The target is aminoglycoside N(6')-acetyltransferase type 1 from Chlamydiota: MSSKFNFNFRHVTTANRQLVHSWLKQVHVSKWFYGQGLKNTLEDLDEFLQGSSLSQYWLGYDKDHPIAFFITSFIRKPDDDLTRWCIEEDDAITLDMLIGDTDYLGKGLSHILIQEFLASQFPLVAEVLIDPEATNSVAIHVYQKVGFTILGELIPSHSPNPHYMMRLNMRELMASLRLMHKEKQK

The starting design is a 63-residue minibinder: MSSEELEALIEQYRKLKELLKEARRLYNADGGKDSEAYAIYEILFEAMARLYMRYREVAEEAA

Predicted structure:
Amino acid sequence: MSSKFNFNFRHVTTANRQLVHSWLKQVHVSKWFYGQGLKNTLEDLDEFLQGSSLSQYWLGYDKDHPIAFFITSFIRKPDDDLTRWCIEEDDAITLDMLIGDTDYLGKGLSHILIQEFLASQFPLVAEVLIDPEATNSVAIHVYQKVGFTILGELIPSHSPNPHYMMRLNMRELMASLRLMHKEKQK
Amino acid sequence: MSSEELEALIEQYRKLKELLKEARRLYNADGGKDSEAYAIYEILFEAMARLYMRYREVAEEAA
Repeated sequence: MSSKFNFNFRHVTTANRQLVHSWLKQVHVSKWFYGQGLKNTLEDLDEFLQGSSLSQYWLGYDKDHPIAFFITSFIRKPDDDLTRWCIEEDDAITLDMLIGDTDYLGKGLSHILIQEFLASQFPLVAEVLIDPEATNSVAIHVYQKVGFTILGELIPSHSPNPHYMMRLNMRELMASLRLMHKEKQK
Repeated sequence: MSSEELEALIEQYRKLKELLKEARRLYNADGGKDSEAYAIYEILFEAMARLYMRYREVAEEAA
């Protein structure tokens, strides 16, 4: 009964470009993604579609219906600010995620989508980082349900607002998902 | 066909991650002053990222 949804994940293609653009304009997204940051993301998405970006862009689907958008990047530099938060620097990614289809908002699906995305698309990665604003208690709660833990606080150079650095251990996620599977077989 | 390609890409990705880890270790051991070690790291990083993208393309075709 809890498997009413059938989630799968695919890279964004040129055919999806306009859909992604429309989602980024929606109010629940655009209040966090606007101005130069939005412009940079759209330019980098086009670079990804042309094969020149090292970030990856994804859609989440329910069957064949696109509902969510993900951005992933491998953590690159030994001396990058992000590397000091990693145990395994060369085996870590950053994640950004949004639900684009508003019919899927407010249903407690965000943590499930993140868990299934990471388990299916990044099973070979050791760690995932995410850095929500400290006042974004809804997002922080979702990330904790996924299995992220808070490592510390920071004020990044690009924002006056405190953020949490949060980290997910992929081995622990995979173990947790296996345990949940066994419990459902009862 | 696609299943064999997928397994080969996973193996290549794991090997490349080990090379990248060693390149980073060598760069860090020199205190970040060896520009050739950093250049090798950057080449391996780009290769790893592009290989992962190919792995996902093949995985999507197999699904």

On the target, the site combines an acidic loop (E89, D90, D91), the stretch from F74 to D79, a largely hydrophobic patch from Q121 to V125, and L54, Q56 and W58. The binder meets it with two helices. All structures and binding effects here are computed from modelled interfaces, not measured. Each design is compared with the best one so far, the baseline.

## Design 1: Y41H

Predicted affinity increases with Y41H. The binder's Y41, in helix 2, rests against target P78 and D90 and hydrogen bonds to D90. Histidine keeps all of that and adds a hydrogen bond to the backbone of target R76. Its smaller ring has two nitrogens, which probably suits a spot with polar partners on both sides. H41 joins the baseline.

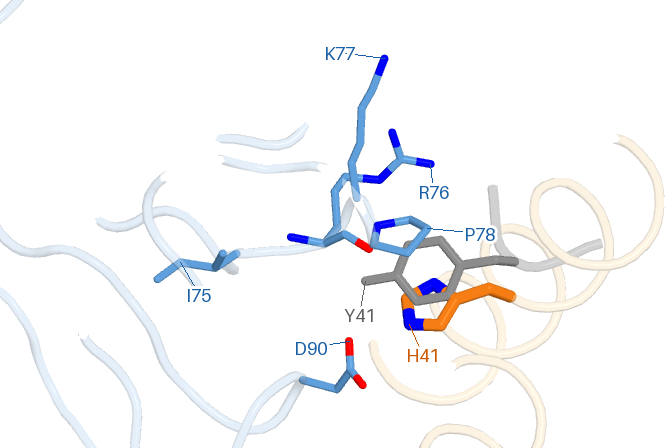
Y41H near target R76, P78 and D90, with the old side chain gray, the new one orange and target residues blue. Each close-up shows one of several predicted models, with close polar atoms joined by dashes; the text goes by what most predictions agree on, which may be fewer bonds.

## Design 2: F45M+A49V

The predicted binding call for F45M+A49V is a gain. In helix 2, M45 retains the phenylalanine's contacts with target F74, R76 and D90, but loses I75. A turn later, V49 reaches F74 and R76, where alanine had no steady contact. Binder E46 also gains a salt bridge to R76, while H41 loses its bond to that residue's backbone. Redistributing hydrophobic bulk may cover F74 better, though neither change is tested alone. Both carry forward.

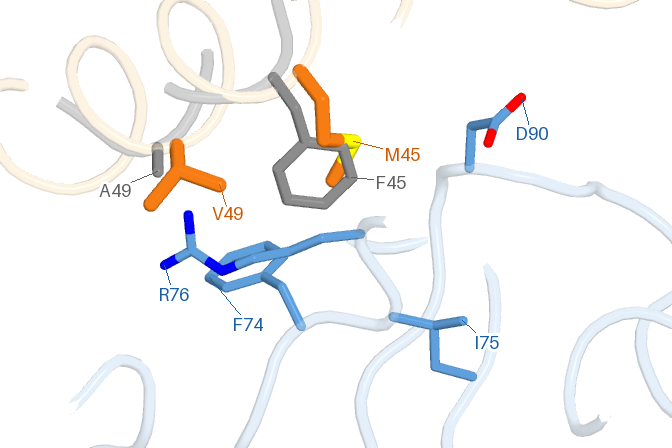
F45M+A49V beside target F74, I75, R76 and D90.

## Design 3: L20R+V49I

L20R+V49I is classed as affinity-reducing in the prediction. In helix 1, R20 keeps leucine's contact with target D90 and adds hydrogen bonds to the R76 and D90 backbones. I49 still touches target F74 but loses R76, and binder Y52 loses its packing and backbone bond to target L124. The larger side chains may shift how the helices sit, but their effects cannot be separated. The baseline stays.

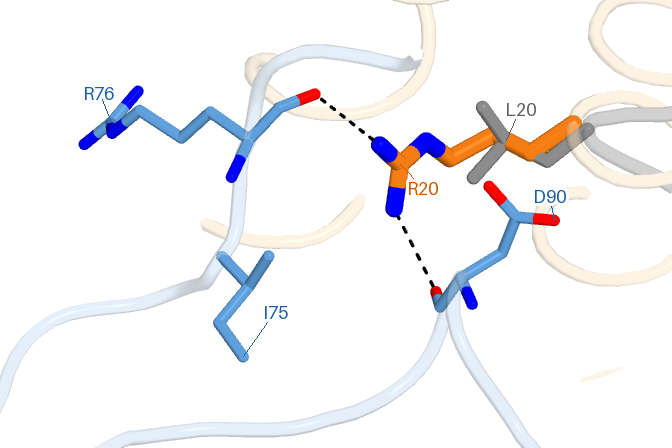
L20R beside target I75, R76 and D90.

## Design 4: Y27W

With Y27W, modelled affinity stays about level with the baseline. The tyrosine in helix 1 lies against target P78, a typical pairing of aromatic ring and proline. Tryptophan does the same and extends to D79, while binder M45 loses contact with target F74. The extra surface brings no apparent net benefit, so Y27 stays.

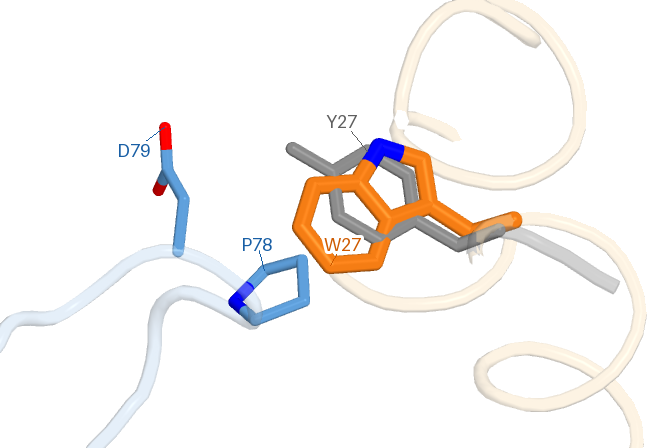
Y27W next to target P78 and D79.

## Design 5: S3E

For S3E, the computed call is essentially no change. The position is at the start of helix 1, and neither serine nor glutamate makes steady contact with the target. The added charge is probably too far away to matter, and it is not kept.

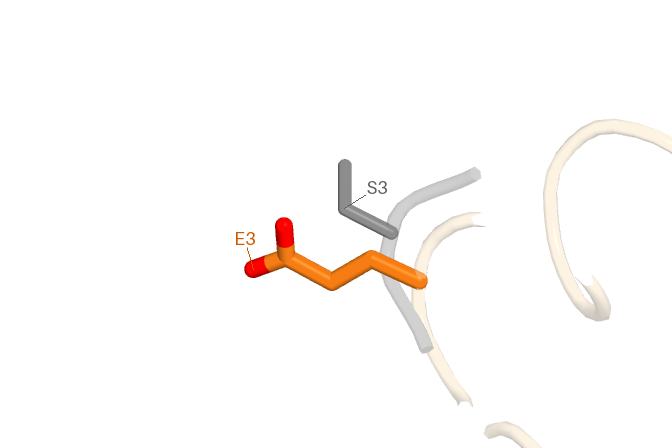
S3E, with no target residue close enough to be drawn.

## Design 6: K17E+E46L

The prediction classes K17E+E46L as strongly affinity-reducing. Binder K17, in helix 1, forms a salt bridge with target D91. Glutamate removes it and puts negative charge near both D91 and E88. In helix 2, L46 exchanges the salt bridge to target R76 for contact with L54. Repulsion from the acidic loop is a plausible cause, although either change could contribute. Both are dropped.

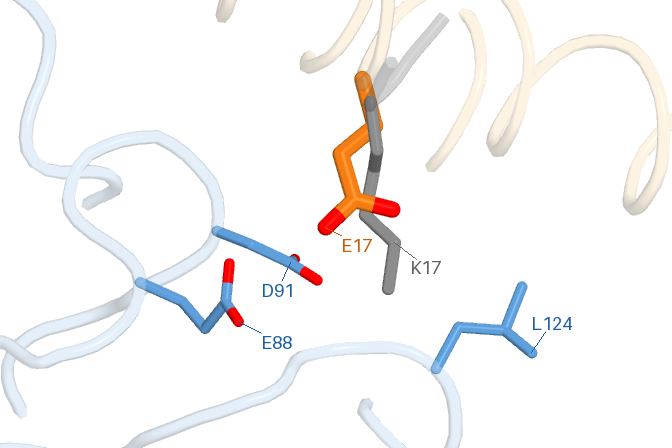
K17E near target E88, D91 and L124.

## Design 7: R24K+Y55F

Predicted affinity decreases with R24K+Y55F. Binder R24, in helix 1, touches target P78 and E89, hydrogen bonds to the P78 backbone and forms a salt bridge with D90. Lysine keeps the P78 interactions but pairs with E89 instead of D90. In helix 2, F55 lies against target P123 and L124 just as tyrosine does. Arginine's broad guanidinium group may link the two loops better, but the missing tyrosine hydroxyl cannot be ruled out. Neither change is kept.

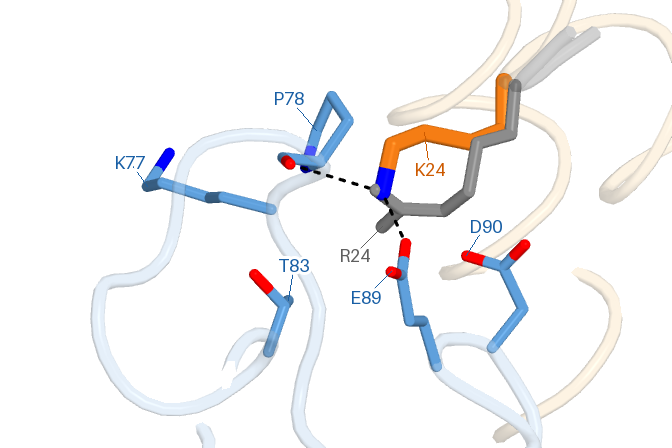
R24K among target P78, E89 and D90.

## Design 8: Y27R

The modelled call for Y27R is a large loss. Arginine gains a salt bridge to target E89 but gives up the tyrosine's packing on P78. Binder R24 also loses its hold on P78, and binder Y38 loses its hydrogen bond to target D79. Since tryptophan is tolerated here, an aromatic face against the proline seems more valuable than another charge pair. Y27 remains.

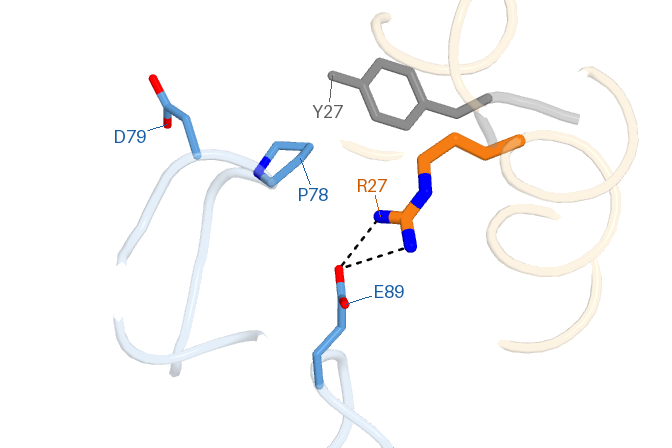
Y27R near target P78, D79 and E89.

## Design 9: R24G

R24G is predicted to be strongly affinity-reducing. The model cannot place this binder with confidence, so there are no new contacts to interpret. Glycine removes the side chain that links target P78 to E89 and D90, and it also tends to destabilize helices. Either could explain the result, and the baseline keeps R24.

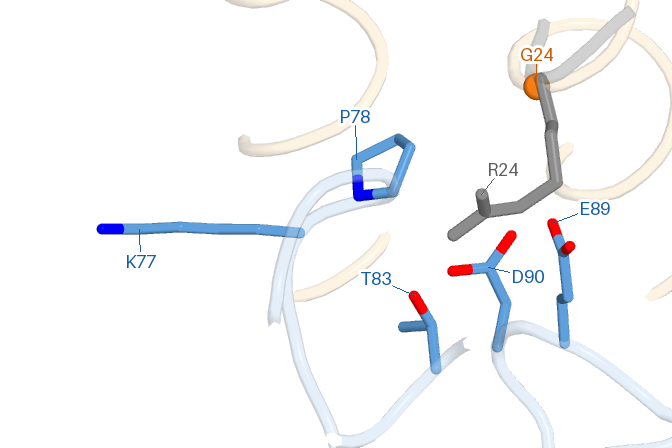
R24G with target K77, P78, E89 and D90.

## Design 10: I10V

Computed affinity is roughly maintained with I10V. Both side chains pack against target L124 from helix 1. Valine is one carbon smaller but still reaches, suggesting that this hydrophobic contact has some slack. The baseline keeps I10.

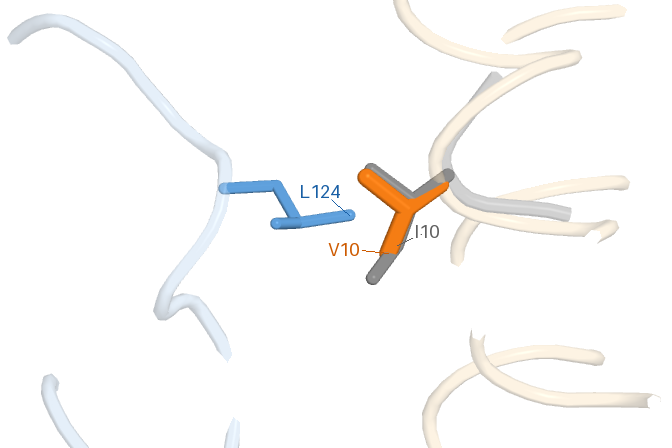
I10V beside target L124.

## Design 11: R56Q

The predicted call for R56Q is a gain. Near the end of helix 2, arginine lies against target W58 and hydrogen bonds to Q121. Glutamine keeps the W58 contact and bonds to both the Q121 backbone and the target's own Q56. A shorter amide that can donate and accept hydrogen bonds seems well matched to these partners.

Elsewhere, binder R24 gains a salt bridge to target E89, M48 regains contact with target F74, and E46 trades its salt bridge with target R76 for packing on L54. R56Q enters the baseline.

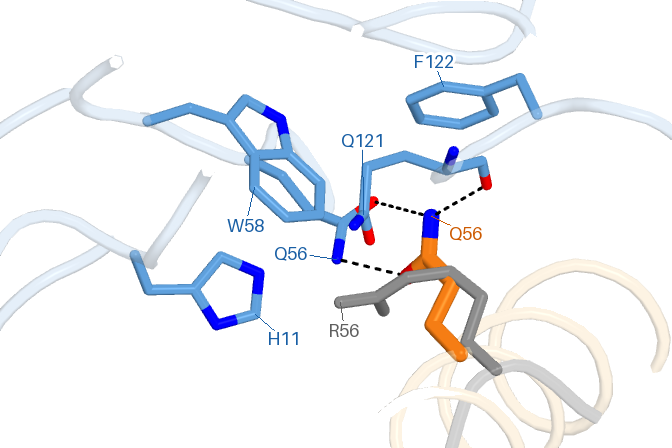
R56Q among target Q56, W58, Q121 and F122.

## Design 12: Y13E+L20I

Y13E+L20I falls in the strongly affinity-reducing class, as modelled. Binder Y13, in helix 1, packs against target L124 and hydrogen bonds to D91. Glutamate still touches L124 but replaces the bond with a like charge near D91. I20 contacts target D90 as leucine does. Charge repulsion is the likelier explanation, echoing design 6, though neither acidic change is tested alone. The baseline is unchanged.

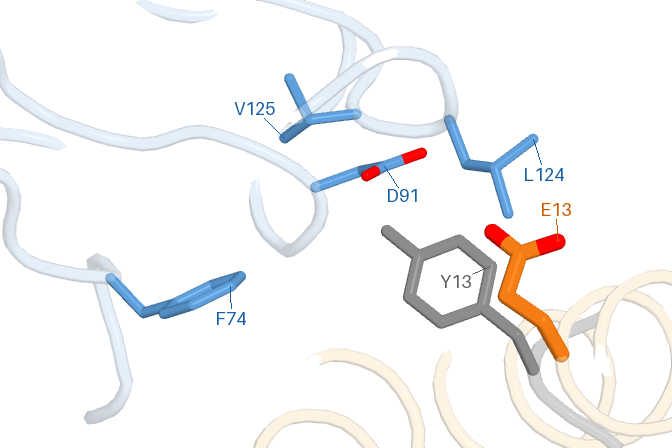
Y13E near target F74, D91, L124 and V125.

## Design 13: Q56F

Predicted affinity falls sharply with Q56F in the binder. Phenylalanine touches target W58 and Q121 but cannot make either of glutamine's hydrogen bonds. Binder E46, V49 and M53 also all lose contact with target L54. Despite the neighboring tryptophan, this spot appears to reward polar bonding over aromatic bulk. Glutamine stays.

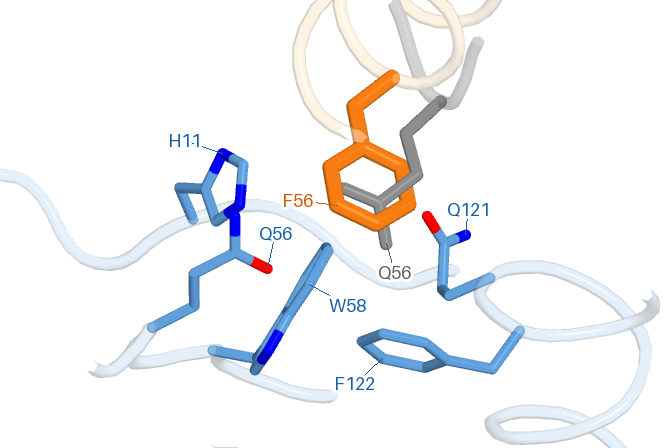
Binder Q56F beside target Q56, W58 and Q121.

## Design 14: Y27A+Q56K

For Y27A+Q56K, the computed call is a large loss. A27 still touches target P78, but with only a methyl group. K56 lies against target W58 and Q121 without glutamine's hydrogen bonds, and binder E46 and V49 lose target L54. Each change removes something that earlier designs suggest is useful, so the cost cannot be assigned to one. Both are discarded.

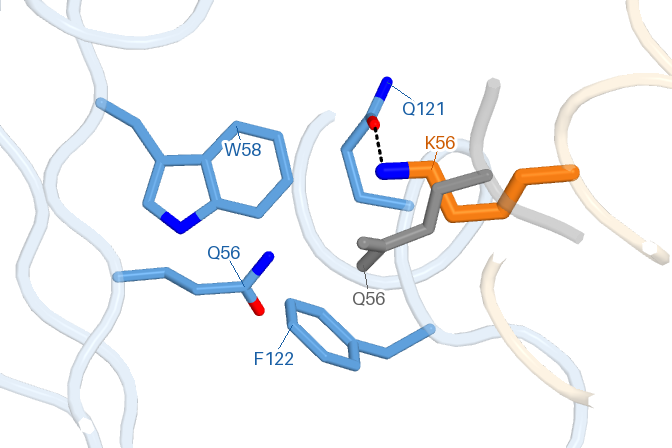
Binder Q56K beside target Q56, W58 and Q121.

## Design 15: Y27W

Y27W, now on the baseline containing R56Q, is classed as affinity-neutral in the prediction. Tryptophan again keeps target P78 and adds D79, while this time binder R24 loses its salt bridge to target E89. The two aromatics look about equivalent here, and tyrosine is retained.

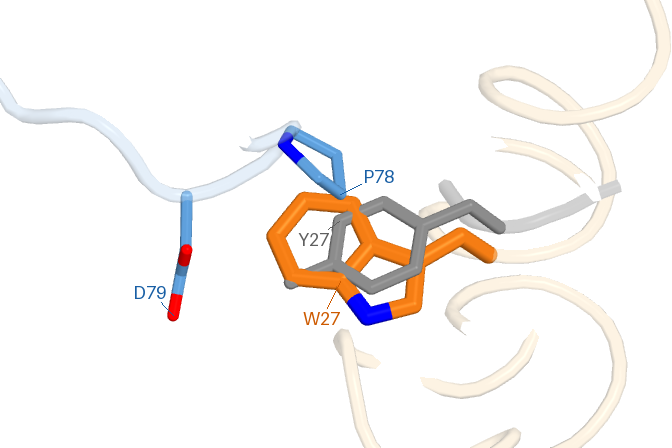
Y27W against target P78 and D79.

## The best design and what the target wants

The best design carries Y41H+F45M+A49V+R56Q and is predicted to bind far better than the start, with a confidently modelled interface: MSSEELEALIEQYRKLKELLKEARRLYNADGGKDSEAYAIHEILMEAMVRLYMRYQEVAEEAA

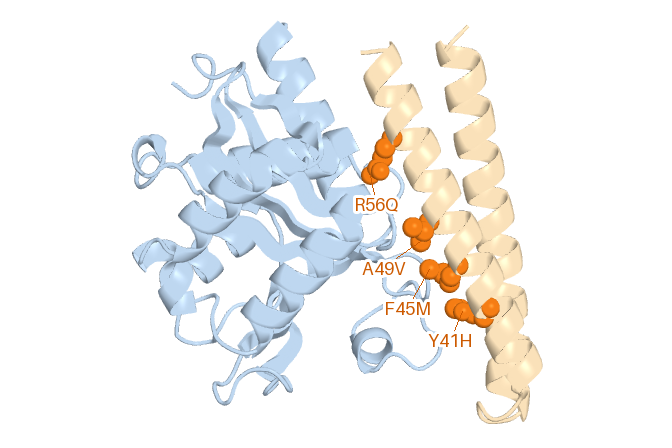
The whole final complex, with the target pale blue, the binder pale orange and side chains that differ from the start as orange spheres.

Along helix 1, the predictions favor positive charges and hydrogen bond donors facing the target's acidic loop: binder Y13 and K17 at D91, and R24 linking E89 and D90 to P78. Target P78 is best covered by an aromatic at binder position 27, either tyrosine or tryptophan. At position 10, isoleucine or valine suffices against target L124.

Along helix 2, they favor histidine at 41, bonded to target D90, and the M45 and V49 pair over target F74 and R76. Binder Y52 and Y55 cover the target patch from F122 to V125, although neither is varied alone. At binder position 56, glutamine does best among the residues tried, bonding to target Q56 and the Q121 backbone.

The predictions argue against glycine at binder position 24, arginine at 27 and phenylalanine at 56. Paired changes also suggest avoiding acids near target D91, lysine at binder 24 or 56, and extra bulk at 20 and 49 together. A new salt bridge or hydrogen bond is no guarantee of better predicted binding when existing packing is lost along with it.